The starting design was a helical minibinder of 64 residues, set against a serine hydrolase family protein from the Patescibacteria group.

Target sequence: MNQPKNCLVVHGCPGDEESLMDLSERTYTKHWIPWIRRELNARGIPTQVPLLPEPWAPVYEKFKAEFEKYPVNESTILIGHSCGGAFLVRWLGDTKQKIDTLILVAPWKIPDPDKVGRDAYYTYPIDETIPERVGRIVMFTADDEEEDGKKSVEIFHAALGGELIELPGHGHFTMDSMGTDEFPELLSAIL

Starting design: SVNFMDTLDLTKKEFDELMDAVMDLHVEVHEKGGLTVFMPKAQDIIKEFGLTDEQFDTAMSYVV

The predicted pose of the binder on its target:
């Protein structure tokens, strides 16, 4: 029996400078995230974007507490951008939760050397049994992604398998790098 | 299955605007914790987009 699908999108982690901005000016919930939310909602797939606390100083347990306010089940599509990808992979390993689809967009696993708390946030072991509980895994990266970003997606892909899609000129999948808020390849991967 | 947008008398552009407005309301309540801010702004959205209370609740379920 098929349950209706829903989607959650977990945003990335900005630098400390965004801690002083109003939410309307902060970038980490923008980029392509509003666009994919609108497109999926219009297609009858409720799509929510949890607002993770203090993402400039990520703390897994705080992210988990906020994320778990949202419904996740075997028909759920989870999408994670950058540090949000790292969160989702850790969370799926810890909880053993079954879901429909996991999509990682420029996922990150290598601590930023100059950012507080990132070492503790990223240095967890990946549960390689996740593919037994996730119907489909898709990973996006770009040909012009940073070296640590390229290494990060390789770490996730080696551990989890799935489809690995490299797109030209998407950088770290930010508005500045893509030049657009539209991400049709992501929508195609979902539909 | 029933597509929520198809239950509304809105264009896609207007539906996208509704979803953005509901998300903005959620963000404001989440960041400021102002319960007394919610009801007037919810009523403004209902009036602007011509929603029933049930349609508004459904729209909110897409962000909360």
């Amino acid at each position: 029996m098929n349950q209706p699908k829903n989607c959650l999108v977990v945003h990335g982690c900005p630098g400390d400078e965004e801690s002083l901005m109003d939410l309307s000016e902060r970038t980490y919930t923008k980029h392509w995230i509003p666009w994919i939310r609108r497109e999926l909602n219009a297609r009858g797939i409720p799509t929510q974007v949890p607002l993770l606390p203090e993402p400039w100083a990520p703390v897994y347990e705080k992210f988990k507490a906020e994320f778990e306010k949202y419904p996740v089940n075997e028909s759920t599509i989870l999408i994670g951008h950058s540090c949000g990808g790292a969160f989702l992979v850790r969370w799926l390993g810890d909880t053993k939760q079954k879901i429909d689809t996991l999509i990682l967009v420029a996922p990150w696993k290598i601590p930023d050397p100059d950012k507080v708390g990132r070492d503790a946030y990223y240095t967890y072991p990946i549960d390689e049994t996740i593919p037994e509980r996730v119907g489909r895994i898709v990973m996006f990266t770009a040909d012009d992604e940073e070296e640590d970003g390229k290494k990060s997606v390789e770490i996730f892909h080696a551990a989890l398998g799935g489809e690995l899609i490299e797109l030209p000129g998407h950088g770290h999948f930010t508005m500045d790098s893509m030049g657009t808020d539209e991400f049709p390849e992501l929508l195609s991967a979902i539909l | 299955s029933v597509n929520f947008m198809d239950t509304l008398d809105l264009t896609k552009k207007e539906f996208d605007e509704l979803m953005d407005a509901v998300m903005d309301l959620h963000v404001e309540v989440h960041e400021k914790g102002g319960l007394t801010v919610f009801m007037p702004k919810a009523q403004d959205i209902i009036k602007e987009f011509g929603l029933t209370d049930e349609q508004f609740d459904t729209a909110m379920s897409y962000v909360v």

All structures and outcomes here came from computation, not experiment.

The binder's first helix supplied most of the interface. At one end, its Lys12 formed a salt bridge with target Glu39, Phe15 lay against Asn41 and Ala42, and Asp20 paired with Arg37 and Arg38. Farther along, binder Val27 and His30 met target Leu51, with His30 also hydrogen-bonding to Glu66. From the third helix, Tyr62 rested on target Asn41 and Pro46, while the backbone of the binder's tail hydrogen-bonded to Gln48.

## Step 1: M5F, M23Y, F38D

With M5F, M23Y and F38D, predicted binding was much stronger. Like the methionine before it, Tyr23 lay against target Arg37, but it also reached Val49 and hydrogen-bonded to its backbone. A ring tipped with a hydroxyl suits such a partly polar surface. Phe5 kept the contact with target Ala42, position 38 stayed off the interface, and binder Met19 lost touch with Asn41. Tyr23 seemed the likeliest contributor, though it was not isolated. This became the working design.

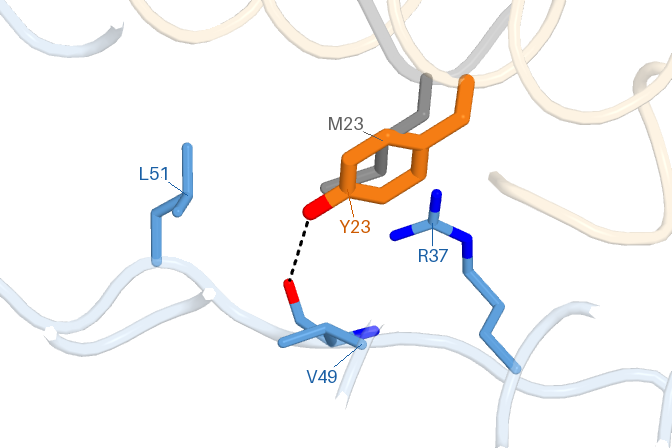
M23Y beside target Arg37, Val49 and Leu51, with the old side chain gray, the new one orange and target residues blue. Dashes in these pictures mark polar contacts in a single prediction; the description keeps to bonds found in a majority of the models.

## Step 2: H26T, V27M, E31D

H26T, V27M and E31D together ranked far worse and were dropped. Binder Val27 had touched target Leu51, Glu31 had leaned on Leu23, and His26 had only grazed Tyr70. The variant could not be placed reliably, so its contacts were unknown. A longer methionine may have crowded Leu51, or a shorter aspartate fallen short of Leu23.

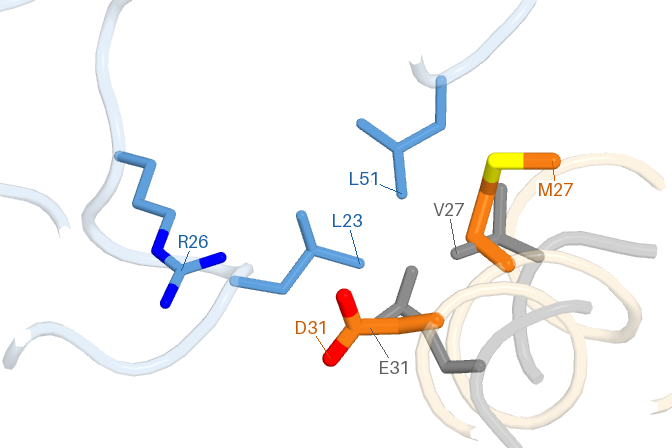
V27M and E31D near target Leu23, Arg26 and Leu51.

## Step 3: Y62L

The single replacement Y62L was predicted to bind far more weakly. Tyr62 had covered target Asn41 and Pro46, and aromatic rings often stack well on proline. With leucine, no dependable binding arrangement emerged, suggesting that this version of the binder relied on the tyrosine. The working design kept it.

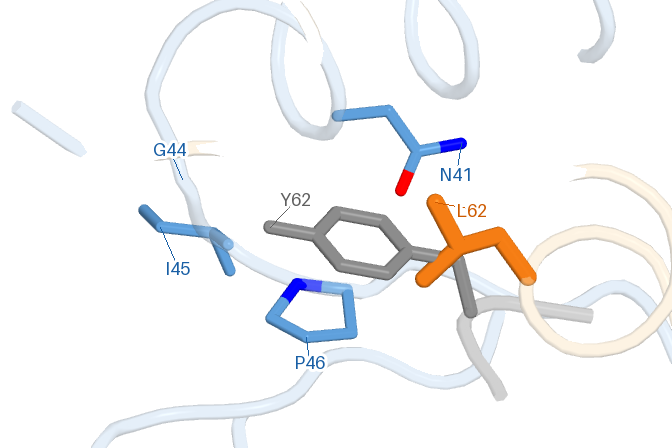
Y62L beside target Asn41, Gly44, Ile45 and Pro46.

## Step 4: V2E, F15I, Y62L

Combining V2E, F15I and Y62L also ranked much worse and was set aside. Binder Val2 had made no lasting contact, whereas Phe15 had spread across target Asn41 and Ala42, which isoleucine might cover less well. The complex was uncertain, and since Y62L alone had done as much, the other replacements could not be judged.

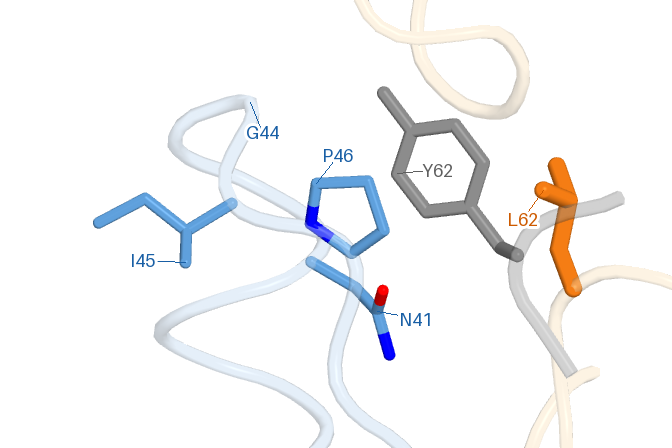
Y62L with target Asn41, Gly44, Ile45 and Pro46 around it.

## Step 5: K12F, E31K, Y62R

K12F, E31K and Y62R were expected to hurt greatly and were not kept. Phenylalanine could not reproduce Lys12's salt bridge to target Glu39. The other replacements reversed a charge beside target Leu23 and put a charged chain where a ring had met Pro46. Any of these might explain why the binder found no clear position.

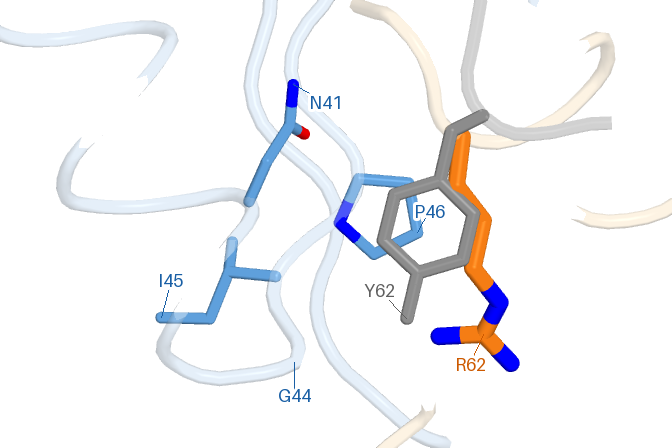
Y62R, overlaid on the working design's pose, near target Asn41 and Pro46.

## Step 6: N3Q, F5W, D20Q

Predicted binding became far weaker with N3Q, F5W and D20Q, and the working design stood. Binder Asn3 had hydrogen-bonded to the backbone of target Ala42, with Phe5 against the same residue, and both replacements added bulk there. Neutral Gln20 gave up the charge that had paired with target Arg37 and Arg38, a plausible cost, although no trustworthy model was available to confirm it.

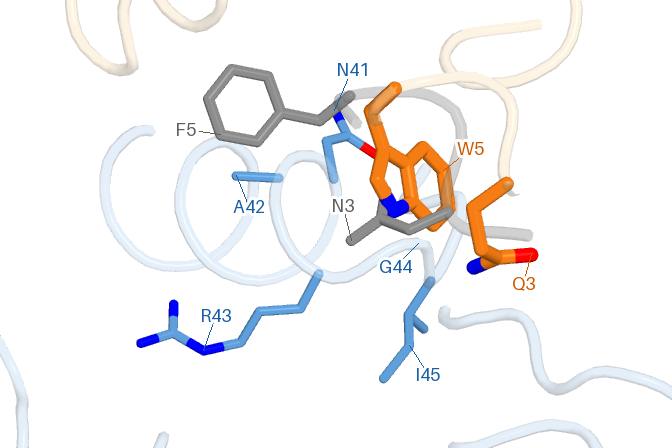
N3Q and F5W, overlaid on the working design's pose, near target Asn41, Ala42 and Arg43.

## Step 7: D16N, D20K, Y23M

The set D16N, D20K and Y23M ranked far worse and was discarded. Its placement was unresolved, but the chemistry suggested reasons. Lys20 would bring positive charge toward target Arg37 and Arg38, Asn16 removed another nearby acid, and Met23 lacked the hydroxyl to bond with the backbone of target Val49.

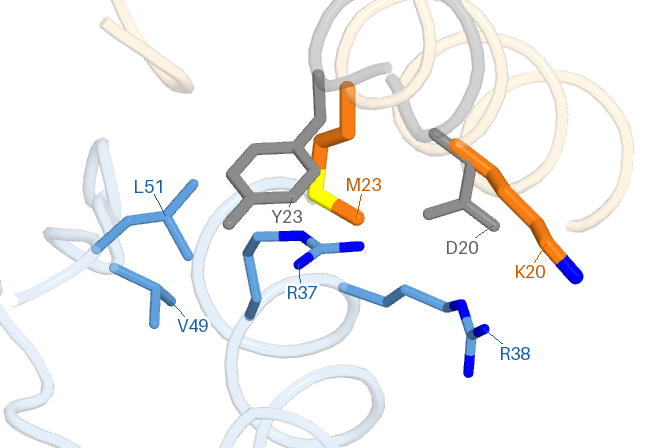
Y23M and D20K, overlaid on the working design's pose, near target Arg37, Arg38 and Val49.

## Step 8: F15V

F15V on its own made predicted binding much weaker, so Phe15 stayed. The ring had lain over target Asn41 and Ala42, and the variant had no convincing fit. Valine is also hydrophobic, but it is smaller and less suited to helices, so greasiness alone was apparently insufficient here.

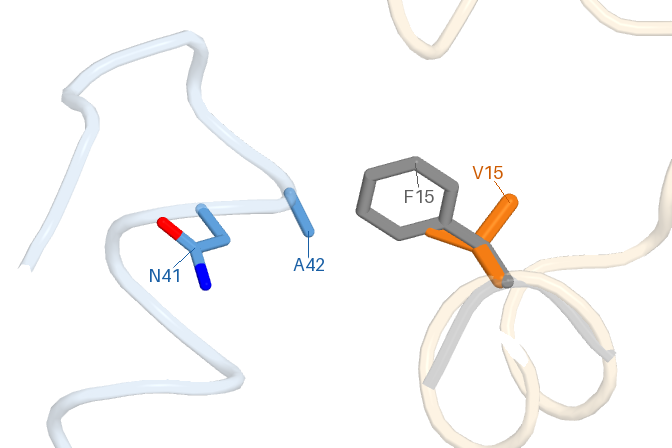
F15V, overlaid on the working design's pose, beside target Asn41 and Ala42.

## Step 9: D20Q, H26S, E31D

D20Q, H26S and E31D were predicted to bind far more weakly and were left behind. Binder Asp20 again lost the charge facing the target arginines, while the side chains near target Tyr70 and Leu23 shrank. With the complex undetermined, and D20Q and E31D each present in an earlier losing set, the cause remained open.

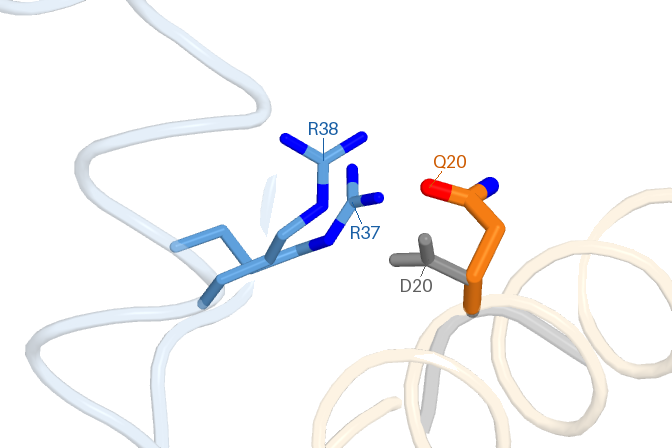
D20Q, overlaid on the working design's pose, facing target Arg37 and Arg38.

## Step 10: F15N, E31Q, Y62F

A variant carrying F15N, E31Q and Y62F ranked much worse and went no further. Gln31 and Phe62 were mild changes beside target Leu23 and Pro46, whereas Asn15 put a small polar group where a ring had covered Ala42. No reliable arrangement was found, but the valine result made position 15 a reasonable suspect.

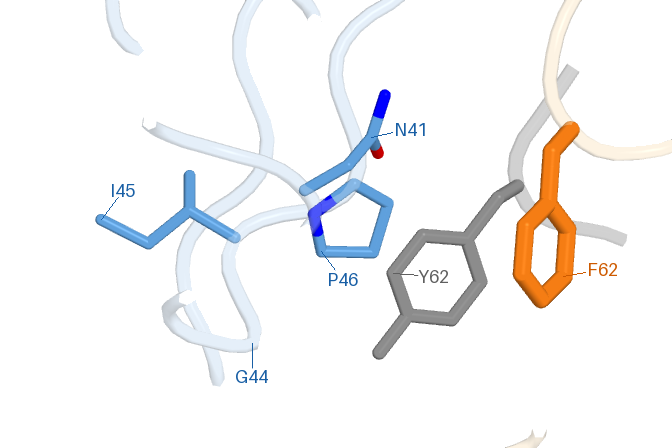
Y62F near target Asn41, Gly44, Ile45 and Pro46.

## Step 11: A59V

A59V was predicted to bind more tightly and entered the working design. Neither alanine nor valine at this third-helix position made steady contact with the target, yet the interface shifted. Binder Asp16 gained a salt bridge to target Arg38, Phe15 also reached Arg38, and Phe5 moved from Ala42 to Asn41. Meanwhile, Lys12 left Ala42 and Tyr62 left Asn41. The larger valine may have acted indirectly, adjusting how the binder's helices sat together.

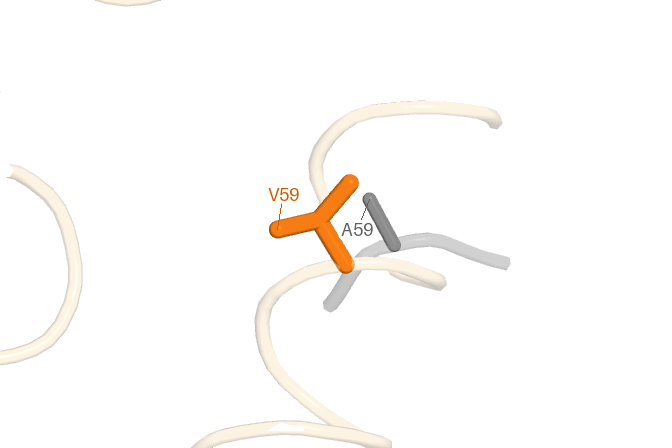
A59V, with no target residue close enough to be drawn.

## Step 12: D16E, Y62D, V63I

D16E, Y62D and V63I were expected to hurt badly and were not adopted. Tyr62 had been resting on target Pro46, with a backbone-to-backbone hydrogen bond to Thr47, and aspartate offered little to cover a proline. Glu16 lengthened the side chain paired with target Arg38, and Ile63 enlarged one that had only brushed the target. The binder's position was too uncertain to separate these effects.

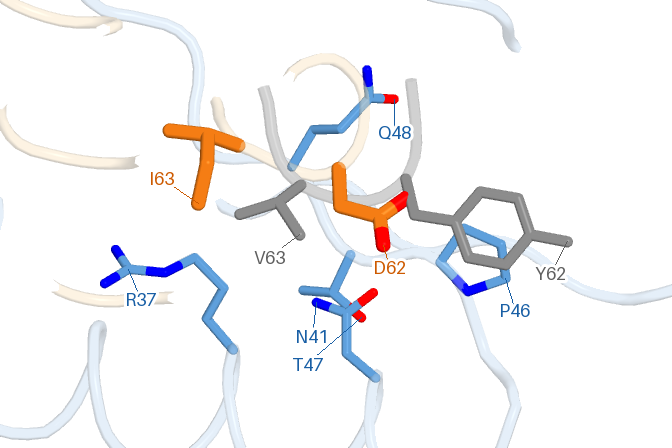
Y62D and V63I, overlaid on the working design's pose, near target Arg37, Pro46 and Thr47.

## Step 13: E28L, D57E, Y62L

With E28L, D57E and Y62L, predicted binding was stronger, and all were carried forward. Leu62 preserved both the contact with target Pro46 and the backbone bond to Thr47. Leu28 only skimmed target Leu23 and Ser24, and Glu57 stayed off the interface. Binder Phe5 and Lys12 returned to Ala42, while Phe5 left Asn41, Phe15 left Arg38 and Glu31 left Leu23.

These contacts did not clearly explain the gain. Y62L had ranked far worse in step 3, so its effect evidently depended on the surrounding sequence. Perhaps the tyrosine mattered less once it had stopped touching Asn41 after A59V.

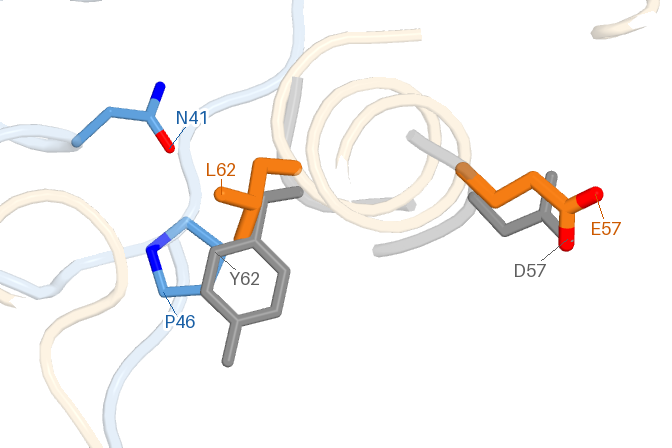
Y62L and D57E, shown with target Asn41 and Pro46.

## Step 14: K12D, F15Y, D16H

K12D, F15Y and D16H ranked far worse, leaving the working design unchanged. Asp12 would face target Glu39 with a like charge, His16 gave up the acid paired with Arg38, and Tyr15 added a hydroxyl near Asn41 and Ala42. Lost charge pairing was a plausible cause, though the complex could not be modelled with confidence.

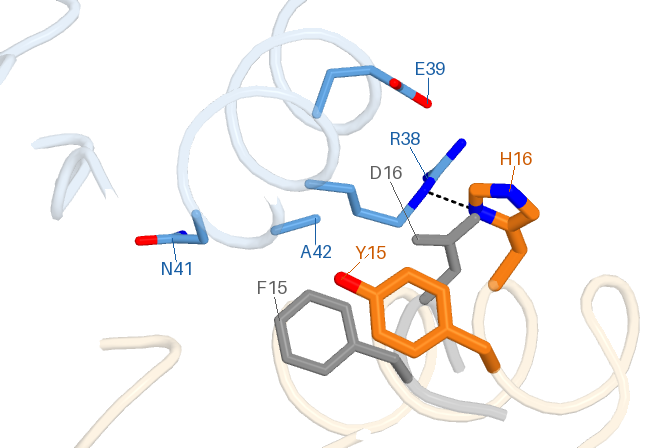
F15Y and D16H near target Arg38, Glu39, Asn41 and Ala42.

## Step 15: F5M, D16Q, H30M

Under F5M, D16Q and H30M, predicted binding was much weaker, and the set was rejected. Binder His30 had both touched target Leu51 and hydrogen-bonded to Glu66, and methionine could offer only the former. Gln16 forfeited the salt bridge to Arg38, while Met5 restored the original residue beside Ala42. No settled binding arrangement showed which mattered most.

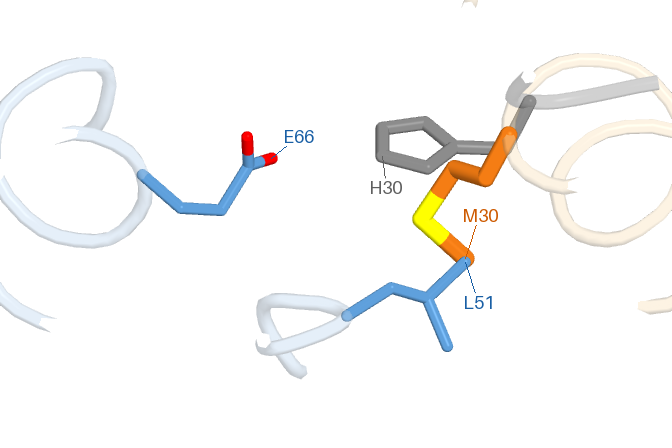
H30M, overlaid on the working design's pose, beside target Leu51 and Glu66.

## The resulting design

The best design came from step 13 and carried M5F, M23Y, E28L, F38D, D57E, A59V and Y62L. It ranked far better than the start, with a confidently predicted interface.

Final design: SVNFFDTLDLTKKEFDELMDAVYDLHVLVHEKGGLTVDMPKAQDIIKEFGLTDEQFETVMSLVV

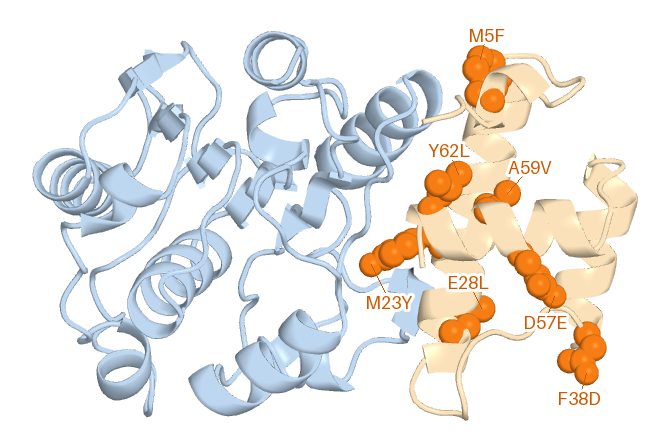
The whole complex, with the target pale blue, the binder pale orange and side chains that differ from the start as orange spheres.

## What this target wants

The predictions favored a first helix with complementary charges: binder Lys12 opposite target Glu39, and Asp16 and Asp20 opposite the Arg37 and Arg38 patch. They also favored Phe15 over target Asn41 and Ala42, Tyr23 reaching the Val49 backbone, and Val27 and His30 on Leu51, with the histidine bonding to Glu66. Apart from Phe15, these preferences rested on contacts and grouped replacements.

At position 62, the favored side chain covered target Pro46, either tyrosine or, in the later background, leucine, while the nearby binder backbone bonded to Thr47 and Gln48. Valine at 59 was expected to help from outside the interface. The predictions argued against shrinking Phe15 and, less directly, against removing or reversing the paired charges or placing a charged residue at 62.